Engineer: The target is ribonuclease VapC from Bacillota: MVMLDTNILVYAIRHPGDAINDVLAEHVANDICISSITYGELEYGVCKSSNPEQNRQALRQMLSGIPILDFDWRAAEHFGDIFADLERRDQRIGERDMLIAAHARSLGYTLVTNNTREFSRVDGLIVVDWLKRE

The starting nanobody, numbered sequentially along its chain, is: QVQLVESGGGLVQAGGSLRLSCAASGYTSSILAMGWFRQAPGKEREGVAAMFRLFGKTLYADSVKGRFTISRDKGKNTVYLQMDSLKPEDTATYYCAALLISGDITFSNHWGQGTQVTVSS

Folding the sequences together gives this model.
Amino acid sequence: MVMLDTNILVYAIRHPGDAINDVLAEHVANDICISSITYGELEYGVCKSSNPEQNRQALRQMLSGIPILDFDWRAAEHFGDIFADLERRDQRIGERDMLIAAHARSLGYTLVTNNTREFSRVDGLIVVDWLKRE
Amino acid sequence: QVQLVESGGGLVQAGGSLRLSCAASGYTSSILAMGWFRQAPGKEREGVAAMFRLFGKTLYADSVKGRFTISRDKGKNTVYLQMDSLKPEDTATYYCAALLISGDITFSNHWGQGTQVTVSS
């Protein structure tokens, strides 16, 4: 099971000819999930739009069959650890990125992202970039 | 800016078929989904079918399931609506619609000008 970060999901949508879309299609049924934090970022975009109700339904249909996992207290413990560790090393990443990293690490899931430089700063997190398939 | 141009509407007898097409042009890389809505006189615009770029998912209104098929031209930004077993109740202006998502996760909706479909009894 892998967790997608928000950036890779948006990248795949905005680059329709990219091989990443073939990789996602191979995994969609049983191997892929997203954090509720990622859903929240997408929902923010829906709430800002001129047709929120219609766009929310479209978003939910696009994501149908992909587990949206609740960010729970165990993920919150990992967030506290990650934040303290990165702050001590002066290697902070974005707060929403830390939440997603914490969630993936708390589950023992690999995080799929195109931002490997930042996420690789998180100890104990397995990070892969499906845009770089060499 | 995305522009949507529908074609393929017309007059057809009940039980007949039509195929609508919608060509998208301009900044099309942001398109998350394309689909079809329809509006009969005096009624609210209703969704008919949609195809999502991610995962290839499709949706249909219950009233058209089994009769209408949405498809796309691979490598082009054109979607088609094959309408079979047409009924007088399908008479409406059919609008192509596109849902876009920007890099900063902003959603916007874009509409074509519409094409008339008239099904005579």

Analyst: All structures here are modelled, so every binding effect is a prediction rather than a measurement.

Engineer: The binder's Phe107, in CDR3, rests against the target's Gly45 and Val46. Is Phe107→Pro stronger, weaker or unchanged?

Analyst: Much weaker, as predicted, so the starting design remains the current lead. The mutant has no reliable placement on the target. Glycine leaves a flat patch that a ring can cover, and proline probably loses that fit while constraining the loop.

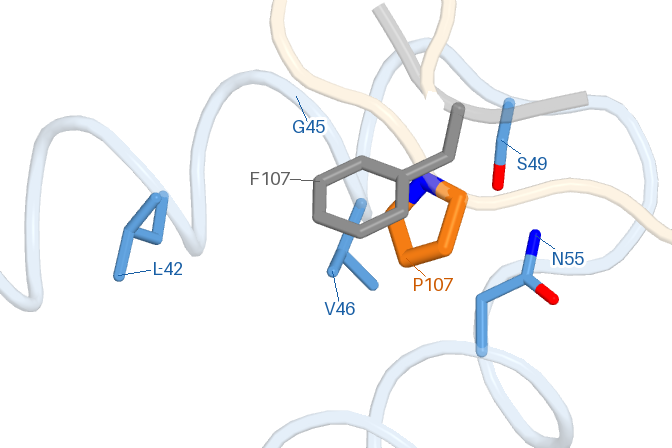
Phe107→Pro, laid onto the earlier pose near the target's Gly45 and Val46, with the old side chain gray, the new one orange and target residues blue. Each close-up shows one of several predicted models, with close polar atoms joined by dashes; the text goes by what most predictions agree on, which may be fewer bonds.

Engineer: Ile101, in CDR3, contacts the target's Ile13, and its backbone hydrogen-bonds to Arg14. How does Ile101→Lys compare with the current lead?

Analyst: It is predicted to bind comparably and is not kept. The binder shifts, with lysine lying against the target's Arg14 and Pro16. The binder's Leu32 trades Ile13 and Met62 for Pro16, so gains and losses may cancel.

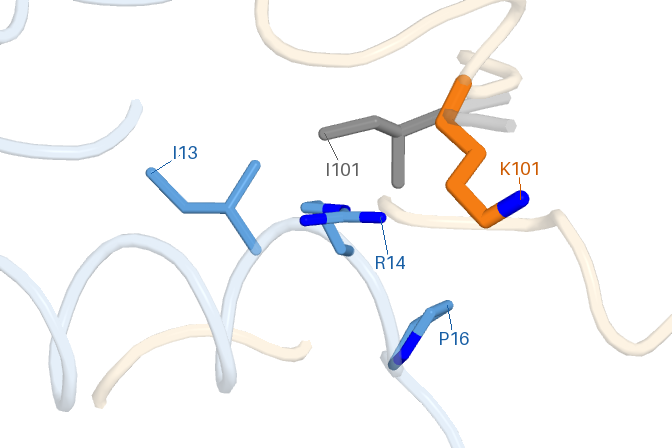
Ile101→Lys near the target's Ile13, Arg14 and Pro16, with the old binder laid onto the new pose.

Engineer: Next to Ile101, Ser102 only grazes the target's Val10 and Arg14. Is Ile101→Tyr + Ser102→Asp positive, negative or null for affinity?

Analyst: Null, the predictions suggest, so neither is kept. Tyrosine meets the target's Ile13 and Leu42, and aspartate forms a salt bridge with Arg14. However, the binder's Ser30 and position 101 lose their hydrogen bonds to Arg14, which may offset the new charge pair.

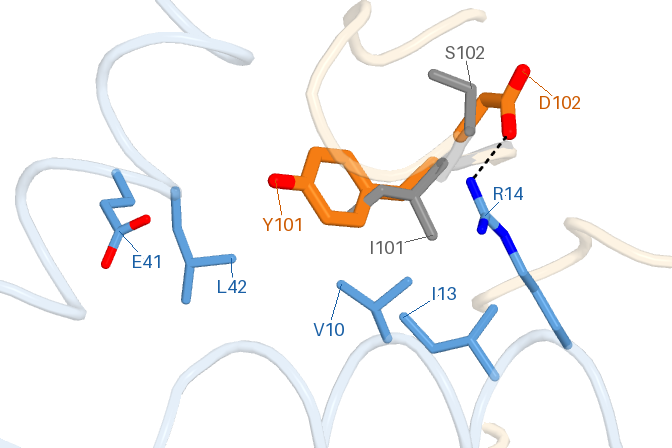
Ile101→Tyr + Ser102→Asp with the target's Ile13, Arg14 and Leu42.

Engineer: Back to Phe107, over the target's Gly45 and Val46. Does Phe107→Val make a better binder?

Analyst: No, a worse one is predicted, again without a dependable pose. Valine is hydrophobic but short. Together with proline, it suggests that this site needs the reach and broad face of a ring.

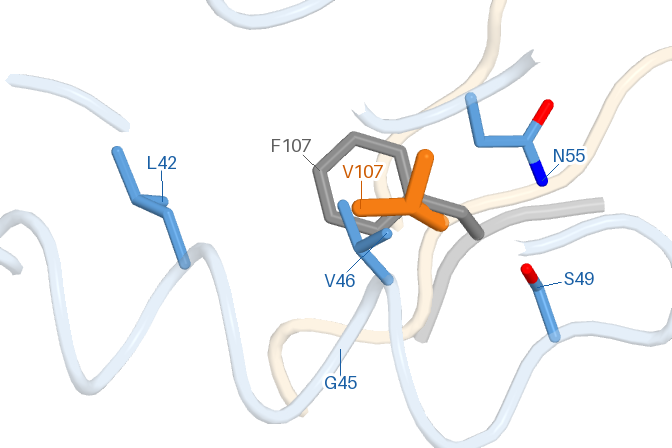
Phe107→Val near the target's Leu42, Gly45 and Val46.

Engineer: Gly103, in CDR3, brushes the target's Val10 and Arg14. Where does Gly103→Gln fall: stronger, weaker or unchanged?

Analyst: Stronger in the prediction, and it becomes the current lead. Glutamine also comes near the target's Asn7 and Tyr11, but all its contacts are light and don't explain the gain. Replacing glycine might steady the loop.

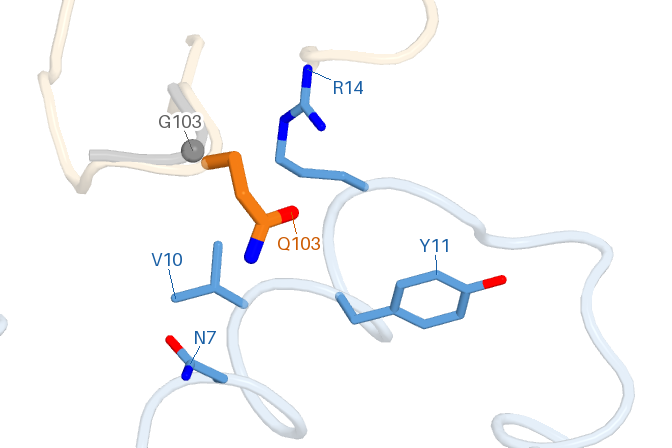
Gly103→Gln with the target's Asn7, Val10, Tyr11 and Arg14.

Engineer: Asn109, in CDR3, hydrogen-bonds to the target's Asn51 and Asn55. How does binding compare after Asn109→Thr?

Analyst: It is expected to be worse than in the current lead. Threonine loses those bonds and only skims Asn55. Its hydroxyl probably cannot match an amide, which reaches farther and offers separate donor and acceptor groups.

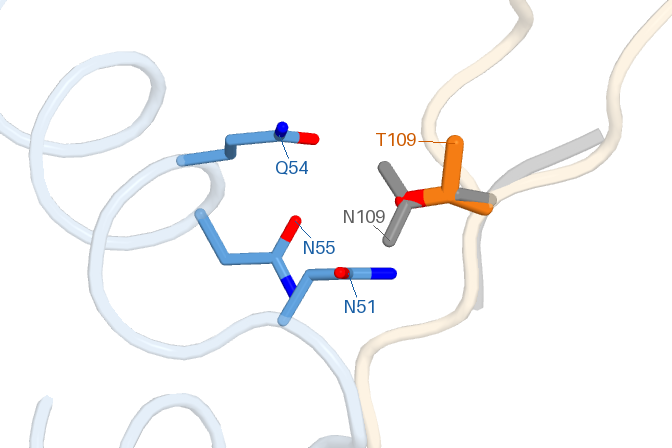
Asn109→Thr with the target's Asn51, Gln54 and Asn55.

Engineer: Leu99, in CDR3, makes only faint contact with the target's Asn55 and Ala58. How would you rate Leu99→Trp?

Analyst: Strongly negative for predicted affinity. Tryptophan does press against Ala58, but the binder's Ser30, Leu32 and Asn109 lose their respective contacts with the target's Arg14, Ile13 and Asn51. The bulky ring likely disturbs how the surrounding loops sit.

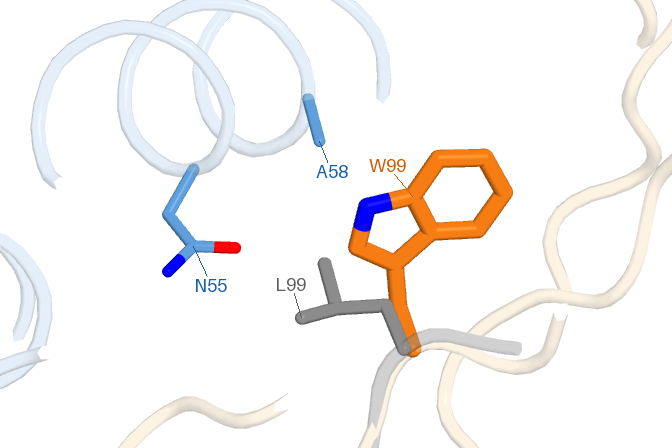
Leu99→Trp with the target's Asn55 and Ala58.

Engineer: Ile31, in CDR1, is at the fringe of the target's Ile13. Does Ile31→Met improve the binder?

Analyst: No, it is predicted to be no different, and isoleucine stays. Methionine is just as peripheral. The binder's Phe55 and Lys57 pick up contacts elsewhere, but this position seems to contribute little directly.

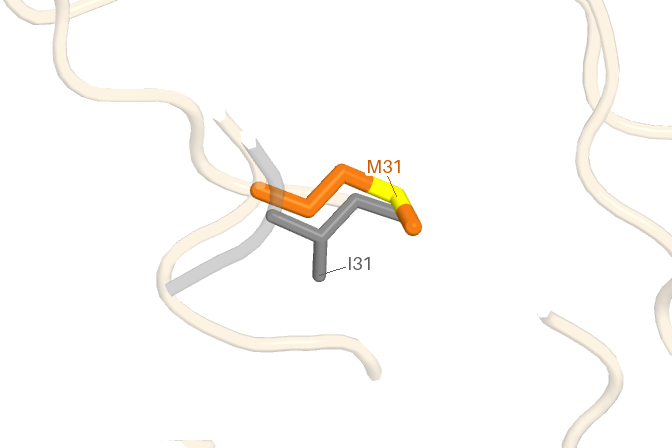
Ile31→Met, with no target residue close enough to be drawn.

Engineer: In the current lead, Ile101 lies against the target's Arg14 and bonds to it through the backbone. Is Ile101→Arg stronger, weaker or unchanged?

Analyst: Much weaker, by prediction. Arginine contacts Arg14 and hydrogen-bonds to its backbone, but the binder moves. Its Ser30, Leu32 and Phe52 let go of the target's Arg14, Met62 and Ala58, respectively. Charge repulsion alone is a poor explanation, since lysine is tolerated, albeit before Gly103→Gln. The contacts don't clearly account for the difference.

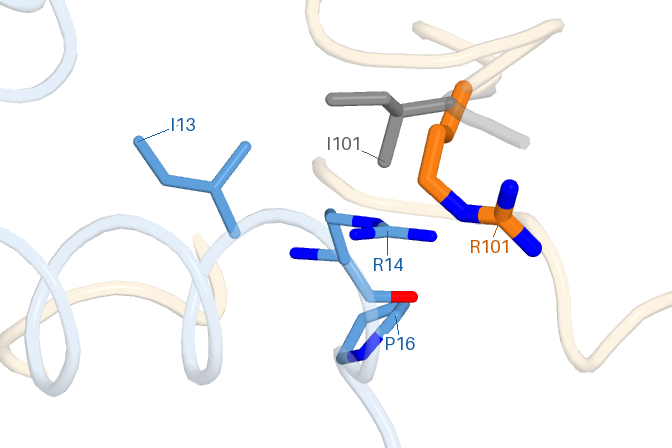
Ile101→Arg near the target's Ile13, Arg14 and Pro16, with the old binder laid onto the new pose.

Engineer: In CDR2, Leu54 nestles against the target's Ala12, Ile13 and Met62, and Leu59 against Gln61. How does Leu54→Tyr + Leu59→Val compare with the current lead?

Analyst: Its modelled binding is worse. Tyrosine gains a hydrogen bond to the target's Asn21 but loses Met62, while valine keeps Gln61. The binder's Leu32 also loses Ile13, and its Lys57 stops resting on Met62. Poorer hydrophobic packing may outweigh the new bond, though neither mutation can be blamed alone.

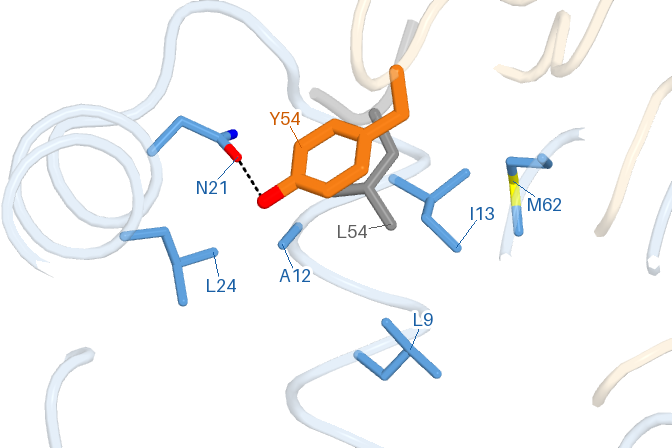
Leu54→Tyr with the target's Ala12, Ile13, Asn21 and Met62.

Engineer: Ile105, in CDR3, sits against the target's Val10, Glu41 and Leu42. Is Ile105→Gly positive, negative or null?

Analyst: Positive in the prediction, making this the current lead. Glycine gives up that packing and merely skirts the target's Gly45. Elsewhere, the binder's Ser29 bonds to Arg14, its Arg53 bonds to the backbone of Ile13, and its Phe55 reaches Leu4. Removing bulk may let the other loops settle more closely.

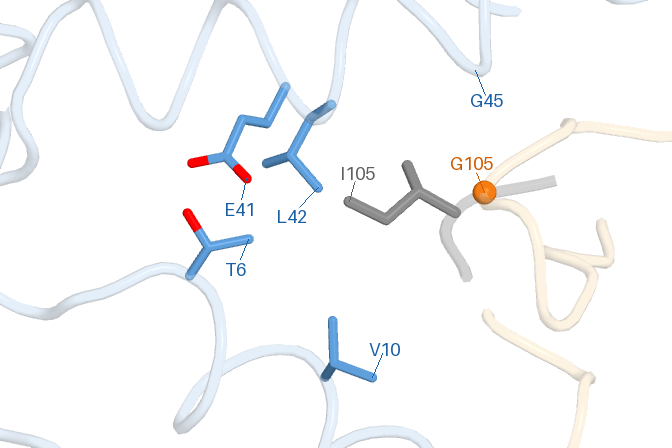
Ile105→Gly with the target's Val10, Glu41, Leu42 and Gly45.

Engineer: Leu32, in CDR1, touches the target's Ile13 and Met62. Does Leu32→Phe make a better binder?

Analyst: No, the prediction is far worse. The ring keeps those neighbours and adds the target's Leu59, while the binder's Ser29 loses its bond to Arg14. That hardly explains so large a drop, though the ring may crowd a space suited to leucine.

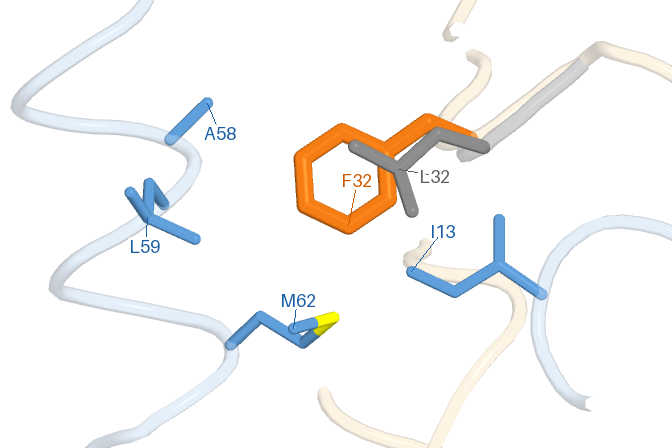
Leu32→Phe with the target's Ile13, Leu59 and Met62.

Engineer: Return to Leu99, loosely adjoining the target's Asn55 and Ala58. Which bin does Leu99→Lys go in?

Analyst: Much weaker predicted binding, with no trustworthy pose. Lysine may put a charge somewhere poorly exposed to water. Since tryptophan also fares badly, leucine's moderate size and nonpolar character probably support the interface despite its slight contact.

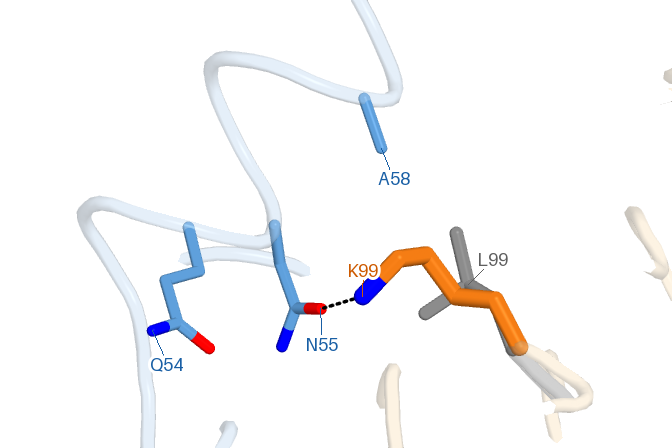
Leu99→Lys near the target's Gln54, Asn55 and Ala58.

Engineer: Asp104, in CDR3, forms a salt bridge with the target's Lys48. How does Asp104→Trp compare?

Analyst: It is predicted to bind worse than the current lead. Tryptophan only brushes the target's Tyr44 and Lys48, and the binder's Ser29 loses its bond to Arg14. Such glancing contact probably cannot replace the charge pair.

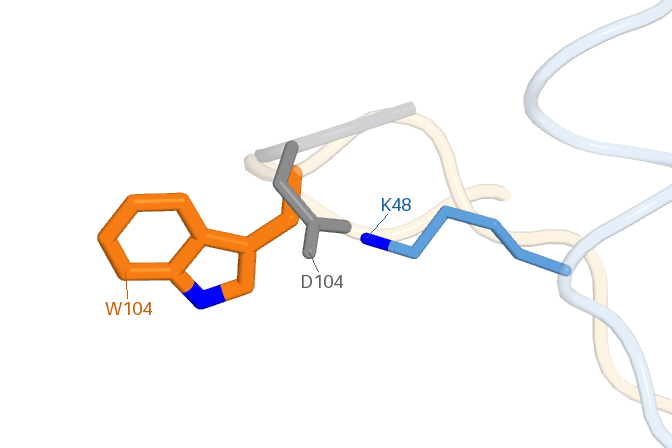
Asp104→Trp beside the target's Lys48.

Engineer: Ser30, in CDR1, now only grazes the target's Arg14, while Leu59, in CDR2, rests on Gln61. How do you rate Ser30→Tyr + Leu59→Trp?

Analyst: Positive for predicted affinity, and both are kept. Tyrosine lies against Arg14 and tryptophan against Gln61. The binder's framework Phe37 gains contact with the target's Gln54, though its Ser29 loses the bond to Arg14. Flat rings can suit long polar side chains like these, but the credit can't be divided between the mutations.

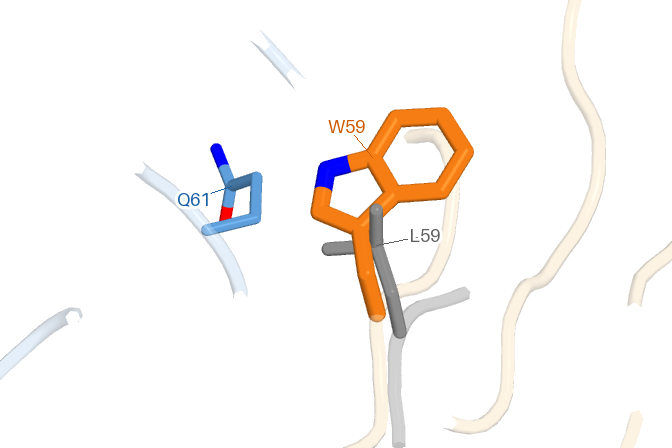
Leu59→Trp beside the target's Gln61.

Engineer: Which design is best overall?

Analyst: The one combining Ser30→Tyr + Leu59→Trp + Gly103→Gln + Ile105→Gly. It is predicted to bind far better than the start, with a confidently modelled interface: QVQLVESGGGLVQAGGSLRLSCAASGYTSYILAMGWFRQAPGKEREGVAAMFRLFGKTWYADSVKGRFTISRDKGKNTVYLQMDSLKPEDTATYYCAALLISQDGTFSNHWGQGTQVTVSS

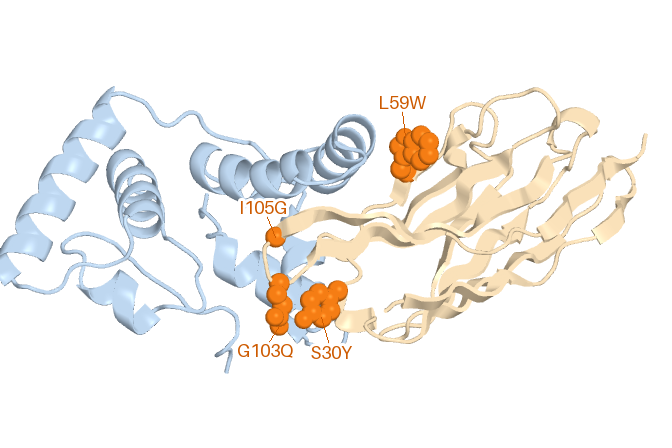
The whole final complex, with the target pale blue, the binder pale orange and side chains that differ from the start as orange spheres.

Engineer: What does this target want from a binder?

Analyst: The predictions favor a well-fitted hydrophobic centre. The binder's Leu32, Phe52 and Leu54 gather around the target's Met62, its Ile101 meets Ile13, and its Phe55 fills the patch around Leu24, Val28 and Ile66. Position 107 appears to need a ring over the target's Gly45 and Val46, with leucine retained at binder position 99.

Around that centre, they favor an acid at 104 facing the target's Lys48 and an amide at 109 facing Asn55. Glutamine at 103, glycine at 105, and rings at 30 and 59, tested only together, also help in the models.

They argue against proline or valine at 107, extra bulk at 32, tryptophan or lysine at 99, and arginine at 101. A new contact is no guarantee of better predicted binding, especially when it costs others nearby.